The binder covers a stretch of target surface where leucine-bearing strands meet a helical segment, flanked by an acidic loop and an exposed histidine. The target is a YopX protein domain-containing protein from Nitunavirus, possibly a single domain of it, and the binder is an antibody Fv. All structures and binding effects described here are computed, and none has been measured.

Target sequence: MIPIRVWDQQNHMMHYLSDDPVALTVTISDDSWFLGHGHYGLVTDYNSGALMLGTDQFDTGDRELTKGDRIYANDIVLQEEQAPGNPTGILKIVGIVKMLDGAWVIDTGSEAVPLFSETATNTILGDVFTTPYLTEALGCERQQKYS

Starting design, the first running best: VH: QVQLVQSGAEVKKPGSSVKVSCKASGYNFKKHPLHWVRQAPGQGLEWIGYILPTVDLIEYNQKFKDKATITADESTNTAYMELSSLRSEDTAVYYCARIGEEDNYWGQGTLVTVSS VL: DIQMTQSPSTLSASVGDRVTITCSASSSLYNVHWYQQKPGKAPKLLIYTTNKLASGVPARFSGSGSGTEFTLTISSLQPDDFATYYCHQEYGSPFTFGQGTKVEVK

Here is the predicted structure of the unmutated complex.
């Protein structure tokens, strides 16, 4: 199953298809999409929302025995890594999850680093839609990369 | 079960300082912002600031920037707020809270009384 | 700073009344949150994201609004509903509360 969530701008609400896979459907055509609810009809569409793919990466859970949440496009993520050349230090990178050149990356505003790393952990801090104040507060503004 | 347990009431003289603690349990303390909110007697709620421990992010309401100092100790899952140069108008109940979209937990409140 | 102004400041009502509290913001917001507070207690989340009931909140509570105008409604006031209500915004720092609306026995 392809993990999908949809931002509904009109209702200011995030919809996770994994939470209600029986009632929520996404229809995709060449240049459009819409989110429907089986009995209630149109929820939102490509004009009034944002469709986001989930990654194959998960954050750290809230409890020891709890699996964390799936990381999606436009999540704000902290990546932490034990620095090999600094045994007391933790390397910390904060940014927005994006698909760039076919790979999931954390875009810090000035650089992009791979979301997947065998030696690092990821923590979801929020997302650009439900916690927009964090992008400014953490200094992770959008930046285009040129090829 | 998420719990926020605050330190006990304090009576302080003008010009002194006080440090209020908030011990968190039942969730990953460093992953979520922890807020401080005050309520003067008979008054409404005022947001003081928050700390997001894992990135050492602290934001203050400008009104309290020179009054309050927010810190955290991740090893004990405890947040602190220190109020300096106390005045009688600093008399209030001070709350810590984990404020999320649908997850919302408050400490019991700490009464700080400043009297000469 | 985004100013949140509630109306009325105090409301006298009887059990069974329909109660409406409004919250006006100085700038356009996506959402507000509503809190209930009883004397000597911490605030309790009532409505989040403008119109969603928090866990355990009775269906007589509802929220609506957009832009600069938001409303909390109690369809049939119950004895447990005599309290002070606050709207709150988390769109922009500083996160501000309305001044409160006290709902008291008529």
């Amino acid at each position: 199953m392809i993990p999908i969530r949809v931002w509904d701008q009109q209702n200011h609400m995030m919809h996770y298809l994994s939470d209600d896979p029986v009632a929520l459907t996404v229809t995709i055509s060449d240049d459009s999409w819409f989110l429907g609810h089986g009995h209630y009809g149109l929820v939102t569409d490509y004009n009034s929302g944002a469709l986001m793919l989930g990654t194959d990466q998960f954050d750290t859970g809230d409890r020891e025995l709890t699996k964390g949440d799936r990381i999606y496009a436009n999540d704000i993520v902290l990546q932490e890594e034990q620095a090999p050349g600094n045994p007391t230090g933790i390397l910390k990178i904060v940014g927005i999850v994006k698909m760039l050149d076919g790979a999931w990356v954390i875009d810090t505003g000035s650089e992009a680093v791979p979301l997947f790393s065998e030696t690092a952990t990821n923590t979801i801090l929020g997302d650009v839609f439900t916690t927009p104040y964090l992008t400014e507060a953490l200094g992770c503004e959008r930046q285009q990369k040129y090829s | 079960q998420v719990q926020l347990v605050q330190s006990g009431a304090e009576v302080k003289k003008p010009g002194s300082s006080v440090k209020v603690s908030c011990k968190a349990s039942g969730y990953n303390f460093k992953k979520h912002p922890l807020h401080w909110v005050r309520q003067a007697p008979g008054q409404g709620l005022e947001w003081i600031g928050y700390i997001l421990p894992t990135v050492d992010l602290i934001e203050y309401n400008q009104k309290f920037k020179d009054k309050a100092t927010i810190t955290a100790d991740e090893s004990t899952n405890t947040a602190y707020m220190e109020l300096s140069s106390l005045r009688s108008e600093d008399t209030a109940v001070y709350y810590c809270a984990r404020i999320g979209e649908e997850d919302n937990y408050w400490g019991q409140g700490t009464l700080v009384t400043v009297s000469s | 700073d985004i100013q949140m102004t509630q109306s009325p400041s105090t409301l006298s009502a009887s059990v069974g009344d329909r109660v409406t509290i409004t919250c006006s913001a100085s700038s356009s917001l996506y959402n507000v949150h509503w809190y209930q507070q009883k004397p000597g207690k911490a605030p309790k989340l009532l409505i989040y994201t403008t119109n969603k009931l928090a866990s355990g909140v009775p269906a007589r509570f509802s929220g609506s609004g957009s832009g600069t105008e938001f409303t909390l409604t109690i369809s049939s006031l119950q004895p447990d509903d005599f309290a002070t209500y606050y709207c709150h915004q988390e769109y922009g720092s500083p996160f501000t509360f309305g001044q409160g609306t006290k709902v008291e026995v008529k």

Residues are numbered sequentially along each chain, without an antibody numbering scheme.

## Variant 1

What do heavy-chain K31->R and light-chain Y30->I do? K31, in CDR-H1, forms salt bridges with target D59 and D62, hydrogen-bonds to the T60 backbone and rests on T123. Y30, in CDR-L1, lies against target H12.

Prediction: The variant ranks higher and becomes the running best. R31 keeps only target D59 and T123, and I30 just grazes H12. Heavy-chain K30 loses its salt bridge with target E80, while heavy-chain T54 reaches target L125 and light-chain K52 hydrogen-bonds to the backbone of target N11 and H12. These new contacts may outweigh the losses, but neither mutation can be credited alone.

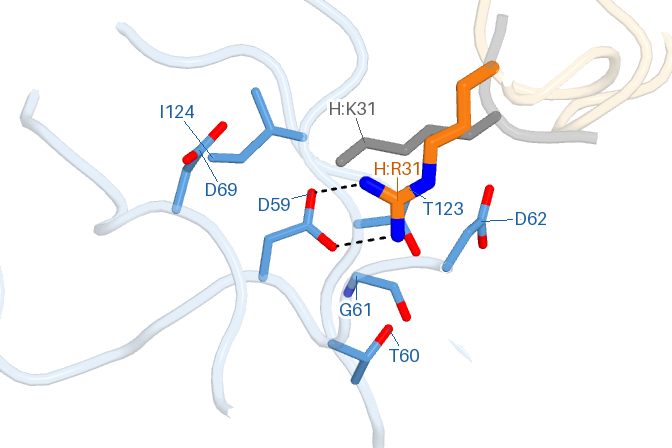
Heavy-chain K31->R near target D59, D62 and T123, with the old side chain gray, the new one orange and target residues blue. Dashes in these pictures mark polar contacts in a single prediction; the text follows the consensus of the predictions, so the two can differ.

## Variant 2

How do heavy-chain V55->F and L57->K fare? In CDR-H2, V55 nestles against target L78, L125 and L138, and L57 against A137 and L138.

Prediction: Predicted affinity falls sharply, and the running best stands. The antibody can no longer be placed reliably. Phenylalanine may crowd the leucines, and lysine would bring a charge onto a nonpolar surface.

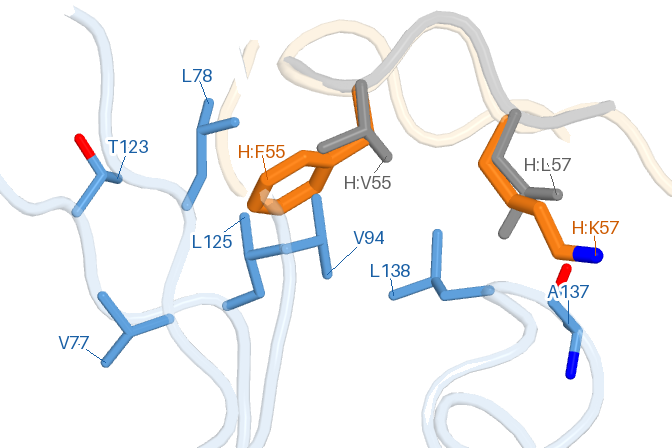
Heavy-chain V55->F and L57->K, overlaid on the earlier pose, near target L78, L125, A137 and L138.

## Variant 3

What follows from heavy-chain N28->W with light-chain K52->F? N28 brushes target D62. K52, in CDR-L2, hydrogen-bonds to the backbone of target N11 and H12 and leans on M13.

Prediction: The pair is predicted to be very harmful and is discarded. The binding geometry becomes uncertain. Phenylalanine cannot donate lysine's hydrogen bonds, and bulky tryptophan may suit the acidic loop poorly.

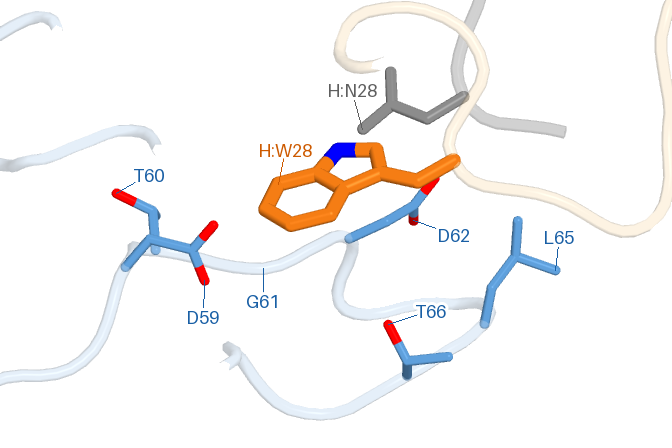
Heavy-chain N28->W beside target D59, T60, G61 and D62.

## Variant 4

What happens with heavy-chain Y50->F and V55->K? Y50, in CDR-H2, presses against target Y133, and V55 sits among target L78, L125 and L138.

Prediction: This variant ranks far lower and is dropped. No trustworthy arrangement of the complex emerges. Burying a charge among leucines is the likelier problem, although the lost tyrosine hydroxyl could also matter.

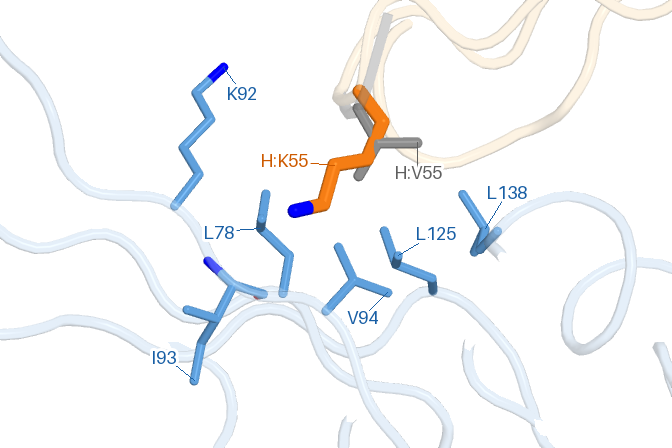
Heavy-chain V55->K, superposed on the earlier pose, near target L78, V94, L125 and L138.

## Variant 5

What is the effect of heavy-chain E59->M and light-chain E90->I? E59 lies against target A137, and E90, in CDR-L3, makes slight contact with target Y133.

Prediction: These mutations are predicted to impair binding severely, so neither is kept. The antibody's position is left in doubt, and the modest original contacts do not explain why.

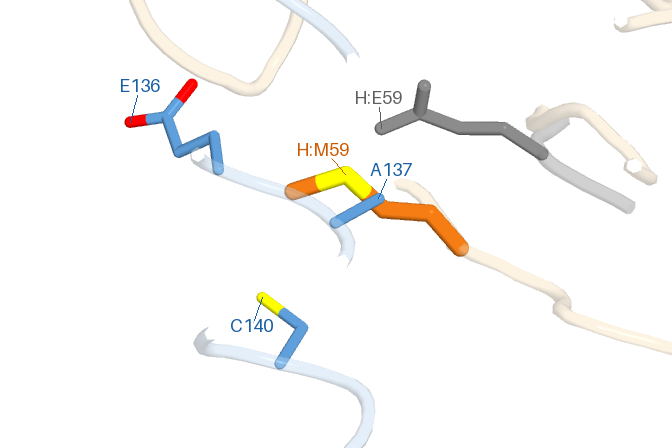
Heavy-chain E59->M beside target E136, A137 and C140.

## Variant 6

How does the design respond to heavy-chain T54->I and V55->F? Both original residues touch target L78 and L125, and V55 also meets L138.

Prediction: Predicted affinity falls steeply, leaving the running best unchanged. There is no dependable model of the complex. Phenylalanine at heavy-chain 55 is shared with variant 2, which suggests that the ring is too large, though it is never tested alone.

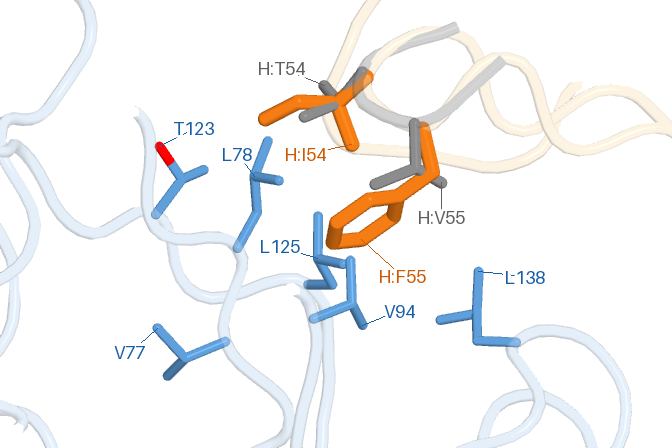
Heavy-chain T54->I and V55->F, laid over the earlier pose, near target L78, V94, L125 and L138.

## Variant 7

Where do heavy-chain R31->H and D56->M lead? R31 forms a salt bridge with target D59 and rests on T123, while D56 skims target K92.

Prediction: The variant ranks much lower and is set aside. Its docking is unresolved. Histidine, shorter and mostly neutral, probably cannot sustain the salt bridge, and methionine removes a negative charge near target K92.

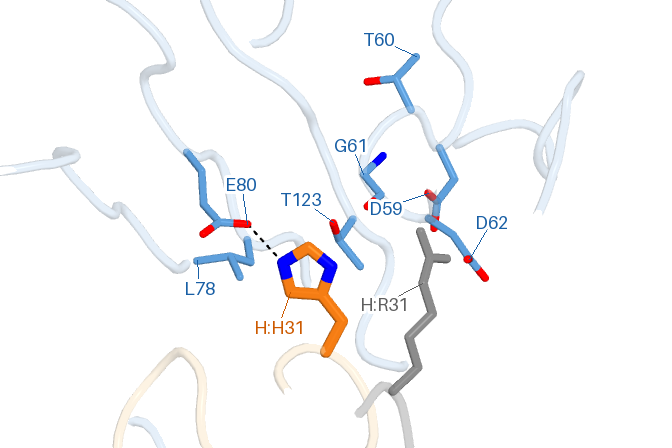
Heavy-chain R31->H near target D59, D62 and T123.

## Variant 8

What comes of heavy-chain P33->S and L57->F? P33, in CDR-H1, lightly touches target Y133, and L57 covers target A137 and L138.

Prediction: The pair is predicted to diminish binding and is not carried forward. The antibody adopts a different pose: S33 hydrogen-bonds to the backbone of target H39 and Y40 and lies against Y40, while F57 meets target T27 and F34. A more flexible loop or a bulkier side chain may disfavor the original fit.

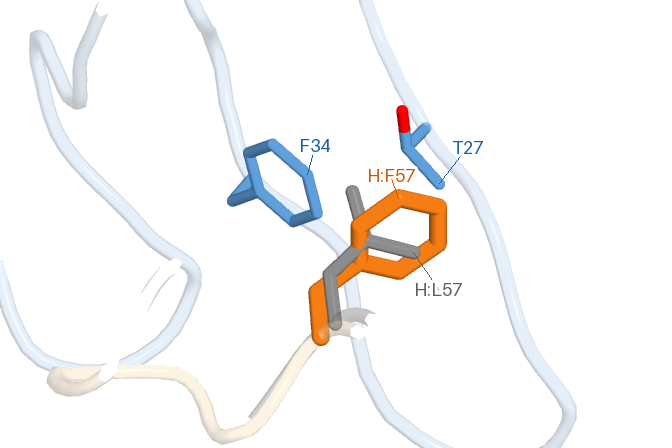
Heavy-chain L57->F with target T27 and F34, the old binder overlaid on the new pose.

## Variant 9

How do heavy-chain Y50->K and L52->F compare with the running best? Y50 contacts target Y133, and L52 just reaches target L134.

Prediction: They rank far lower, and the running best stays. The complex cannot be modelled with confidence. Lysine gives up an aromatic contact with the target helix, and phenylalanine may be hard to accommodate next to it.

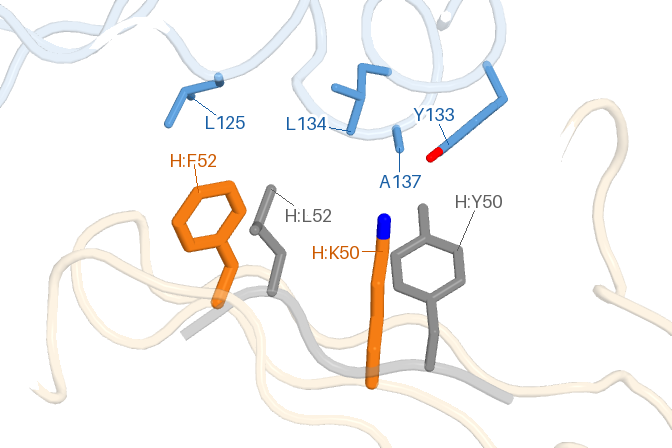
Heavy-chain Y50->K and L52->F near target L125, Y133, L134 and A137.

## Variant 10

What do heavy-chain L52->M and V55->A bring? L52 grazes target L134, and V55 fits against target L78, L125 and L138.

Prediction: This combination is predicted to be strongly harmful and is rejected. No reliable binding mode appears. Alanine may leave a gap among the leucines. With larger and charged replacements also faring badly, valine's size and nonpolar character both seem to matter, although each test includes another mutation.

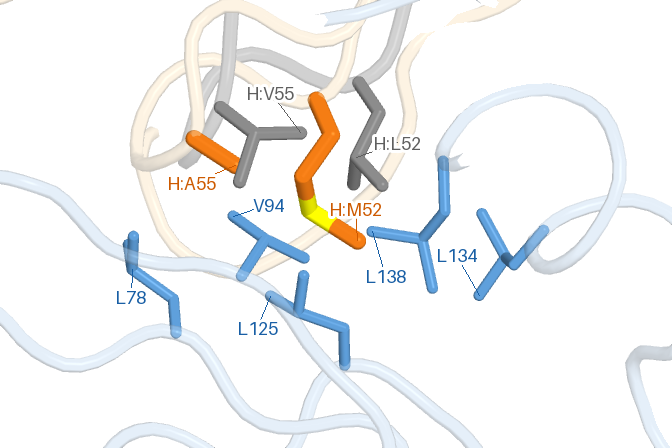
Heavy-chain L52->M and V55->A near target L78, L125, L134 and L138.

## Variant 11

What results from light-chain N31->S and K52->H? N31, in CDR-L1, touches and hydrogen-bonds to target H12. K52 hydrogen-bonds to the backbone of target N11 and H12 and contacts M13.

Prediction: Predicted affinity rises, and both mutations join the running best. S31 stays against target H12 and H52 against M13, but their hydrogen bonds are gone. The contacts do not explain the gain; shorter polar side chains may simply fit this edge more easily.

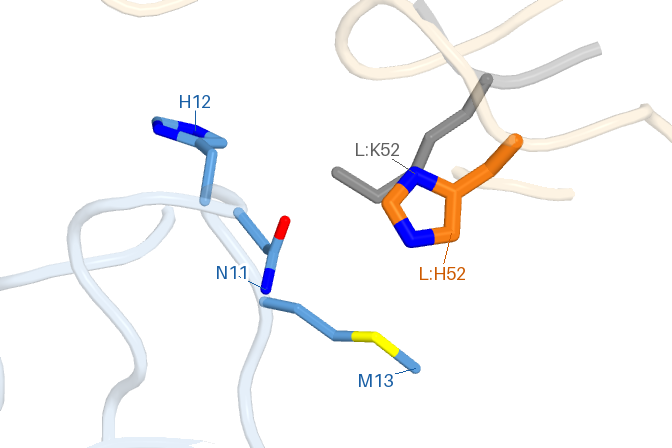
Light-chain K52->H beside target N11, H12 and M13.

## Variant 12

How do light-chain I30->S and E90->Q affect the design? I30 now rests on target H12, and E90 brushes target Y133.

Prediction: They are predicted to improve binding, giving a new running best. S30 lightly touches target Q9 and H12, Q90 still brushes Y133, and heavy-chain N28 gains a hydrogen bond to target D62. Light-chain 30 apparently needs no large side chain. Glutamine, unlike the isoleucine of variant 5, preserves glutamate's shape and polarity, which may help.

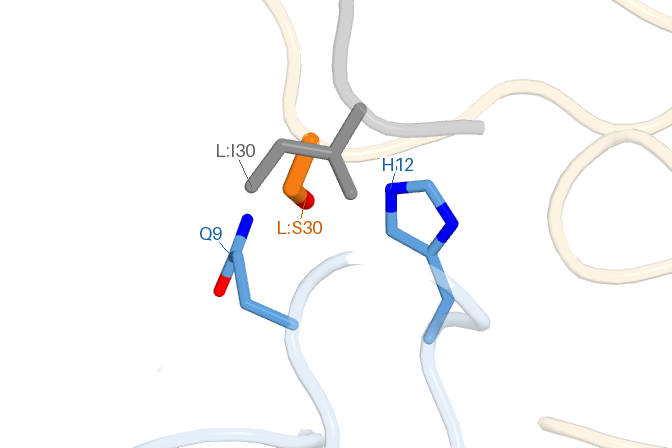
Light-chain I30->S beside target Q9 and H12.

## Variant 13

What happens with heavy-chain T54->I and light-chain T50->A? T54 lies against target L125, while T50, in CDR-L2, has no lasting contact with the target.

Prediction: The variant ranks higher and takes over as the running best. I54 settles on target L78, and its backbone hydrogen-bonds to target K92. A50 remains out of steady contact. Heavy-chain N28 loses its bond to target D62, and heavy-chain V55 leaves target L125. Isoleucine plausibly suits the leucine surface, though A50 could contribute indirectly. This result also points to phenylalanine as the trouble in variant 6.

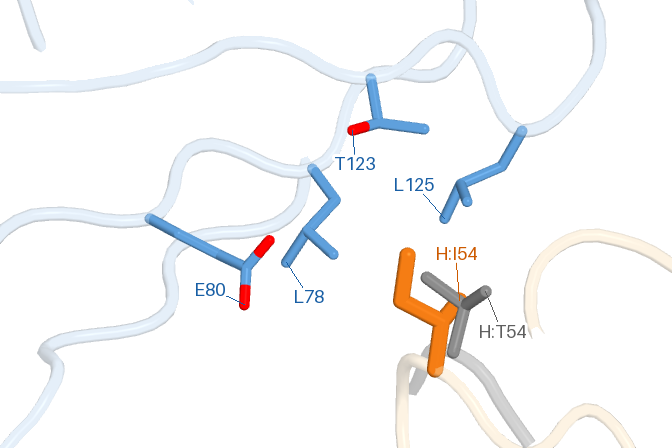
Heavy-chain T54->I near target L78, E80, T123 and L125.

## Variant 14

What is the effect of light-chain Y91->R and F95->Y? In CDR-L3, Y91 hydrogen-bonds to target H12 and lies against both H12 and P132. F95 contacts target Y133.

Prediction: The pair is predicted to diminish binding greatly and is not adopted. R91 retains only target P132. Y95 still meets target Y133, but heavy-chain Y50 no longer does. New hydrogen bonds, from heavy-chain N28 to target D62 and from light-chain H52 to the target N11 backbone, apparently cannot offset the weaker hold on H12 and Y133.

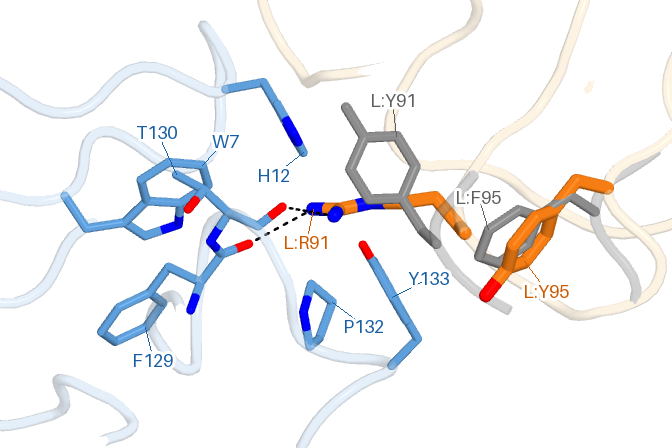
Light-chain Y91->R and F95->Y near target H12, P132 and Y133.

## What this target wants

The best design overall is variant 13, which ranks far higher than the start and has a confidently modelled interface. It carries heavy-chain K31->R and T54->I, and light-chain Y30->S, N31->S, T50->A, K52->H and E90->Q.

Final design: VH: QVQLVQSGAEVKKPGSSVKVSCKASGYNFKRHPLHWVRQAPGQGLEWIGYILPIVDLIEYNQKFKDKATITADESTNTAYMELSSLRSEDTAVYYCARIGEEDNYWGQGTLVTVSS VL: DIQMTQSPSTLSASVGDRVTITCSASSSLSSVHWYQQKPGKAPKLLIYTANHLASGVPARFSGSGSGTEFTLTISSLQPDDFATYYCHQQYGSPFTFGQGTKVEVK

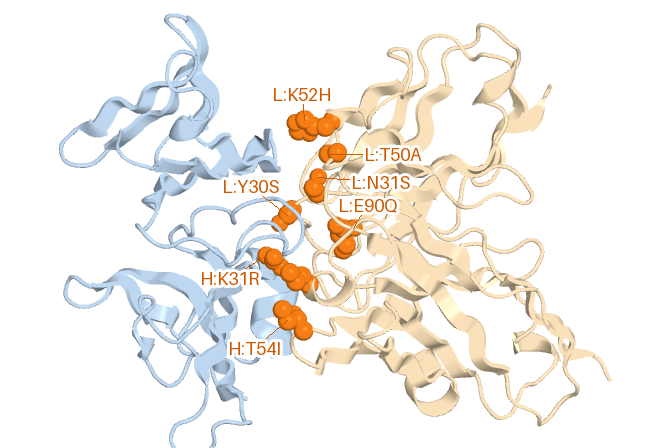
The whole final complex, with the target pale blue, the binder pale orange and side chains that differ from the start as orange spheres.

Because mutations come in pairs, preferences at single positions are inferences. The predictions favor branched aliphatic side chains at heavy-chain 54, 55 and 57, covering target L78, A137 and L138, with heavy-chain E59 retained beside A137. They favor aromatic rings, heavy-chain Y50 and light-chain F95, against target Y133, and a long positive side chain at heavy-chain 31 for target D59.

Around target H12, the predictions favor hydrogen bonds from light-chain Y91 and heavy-chain E101, with small polar light-chain S31 and T49 alongside. Serine at light-chain 30, histidine at 52 and glutamine at 90 also appear suitable.

The predictions argue against phenylalanine, lysine or alanine at heavy-chain 55, added bulk or charge at heavy-chain 57, and replacing the aromatic residues that hold target H12 and Y133.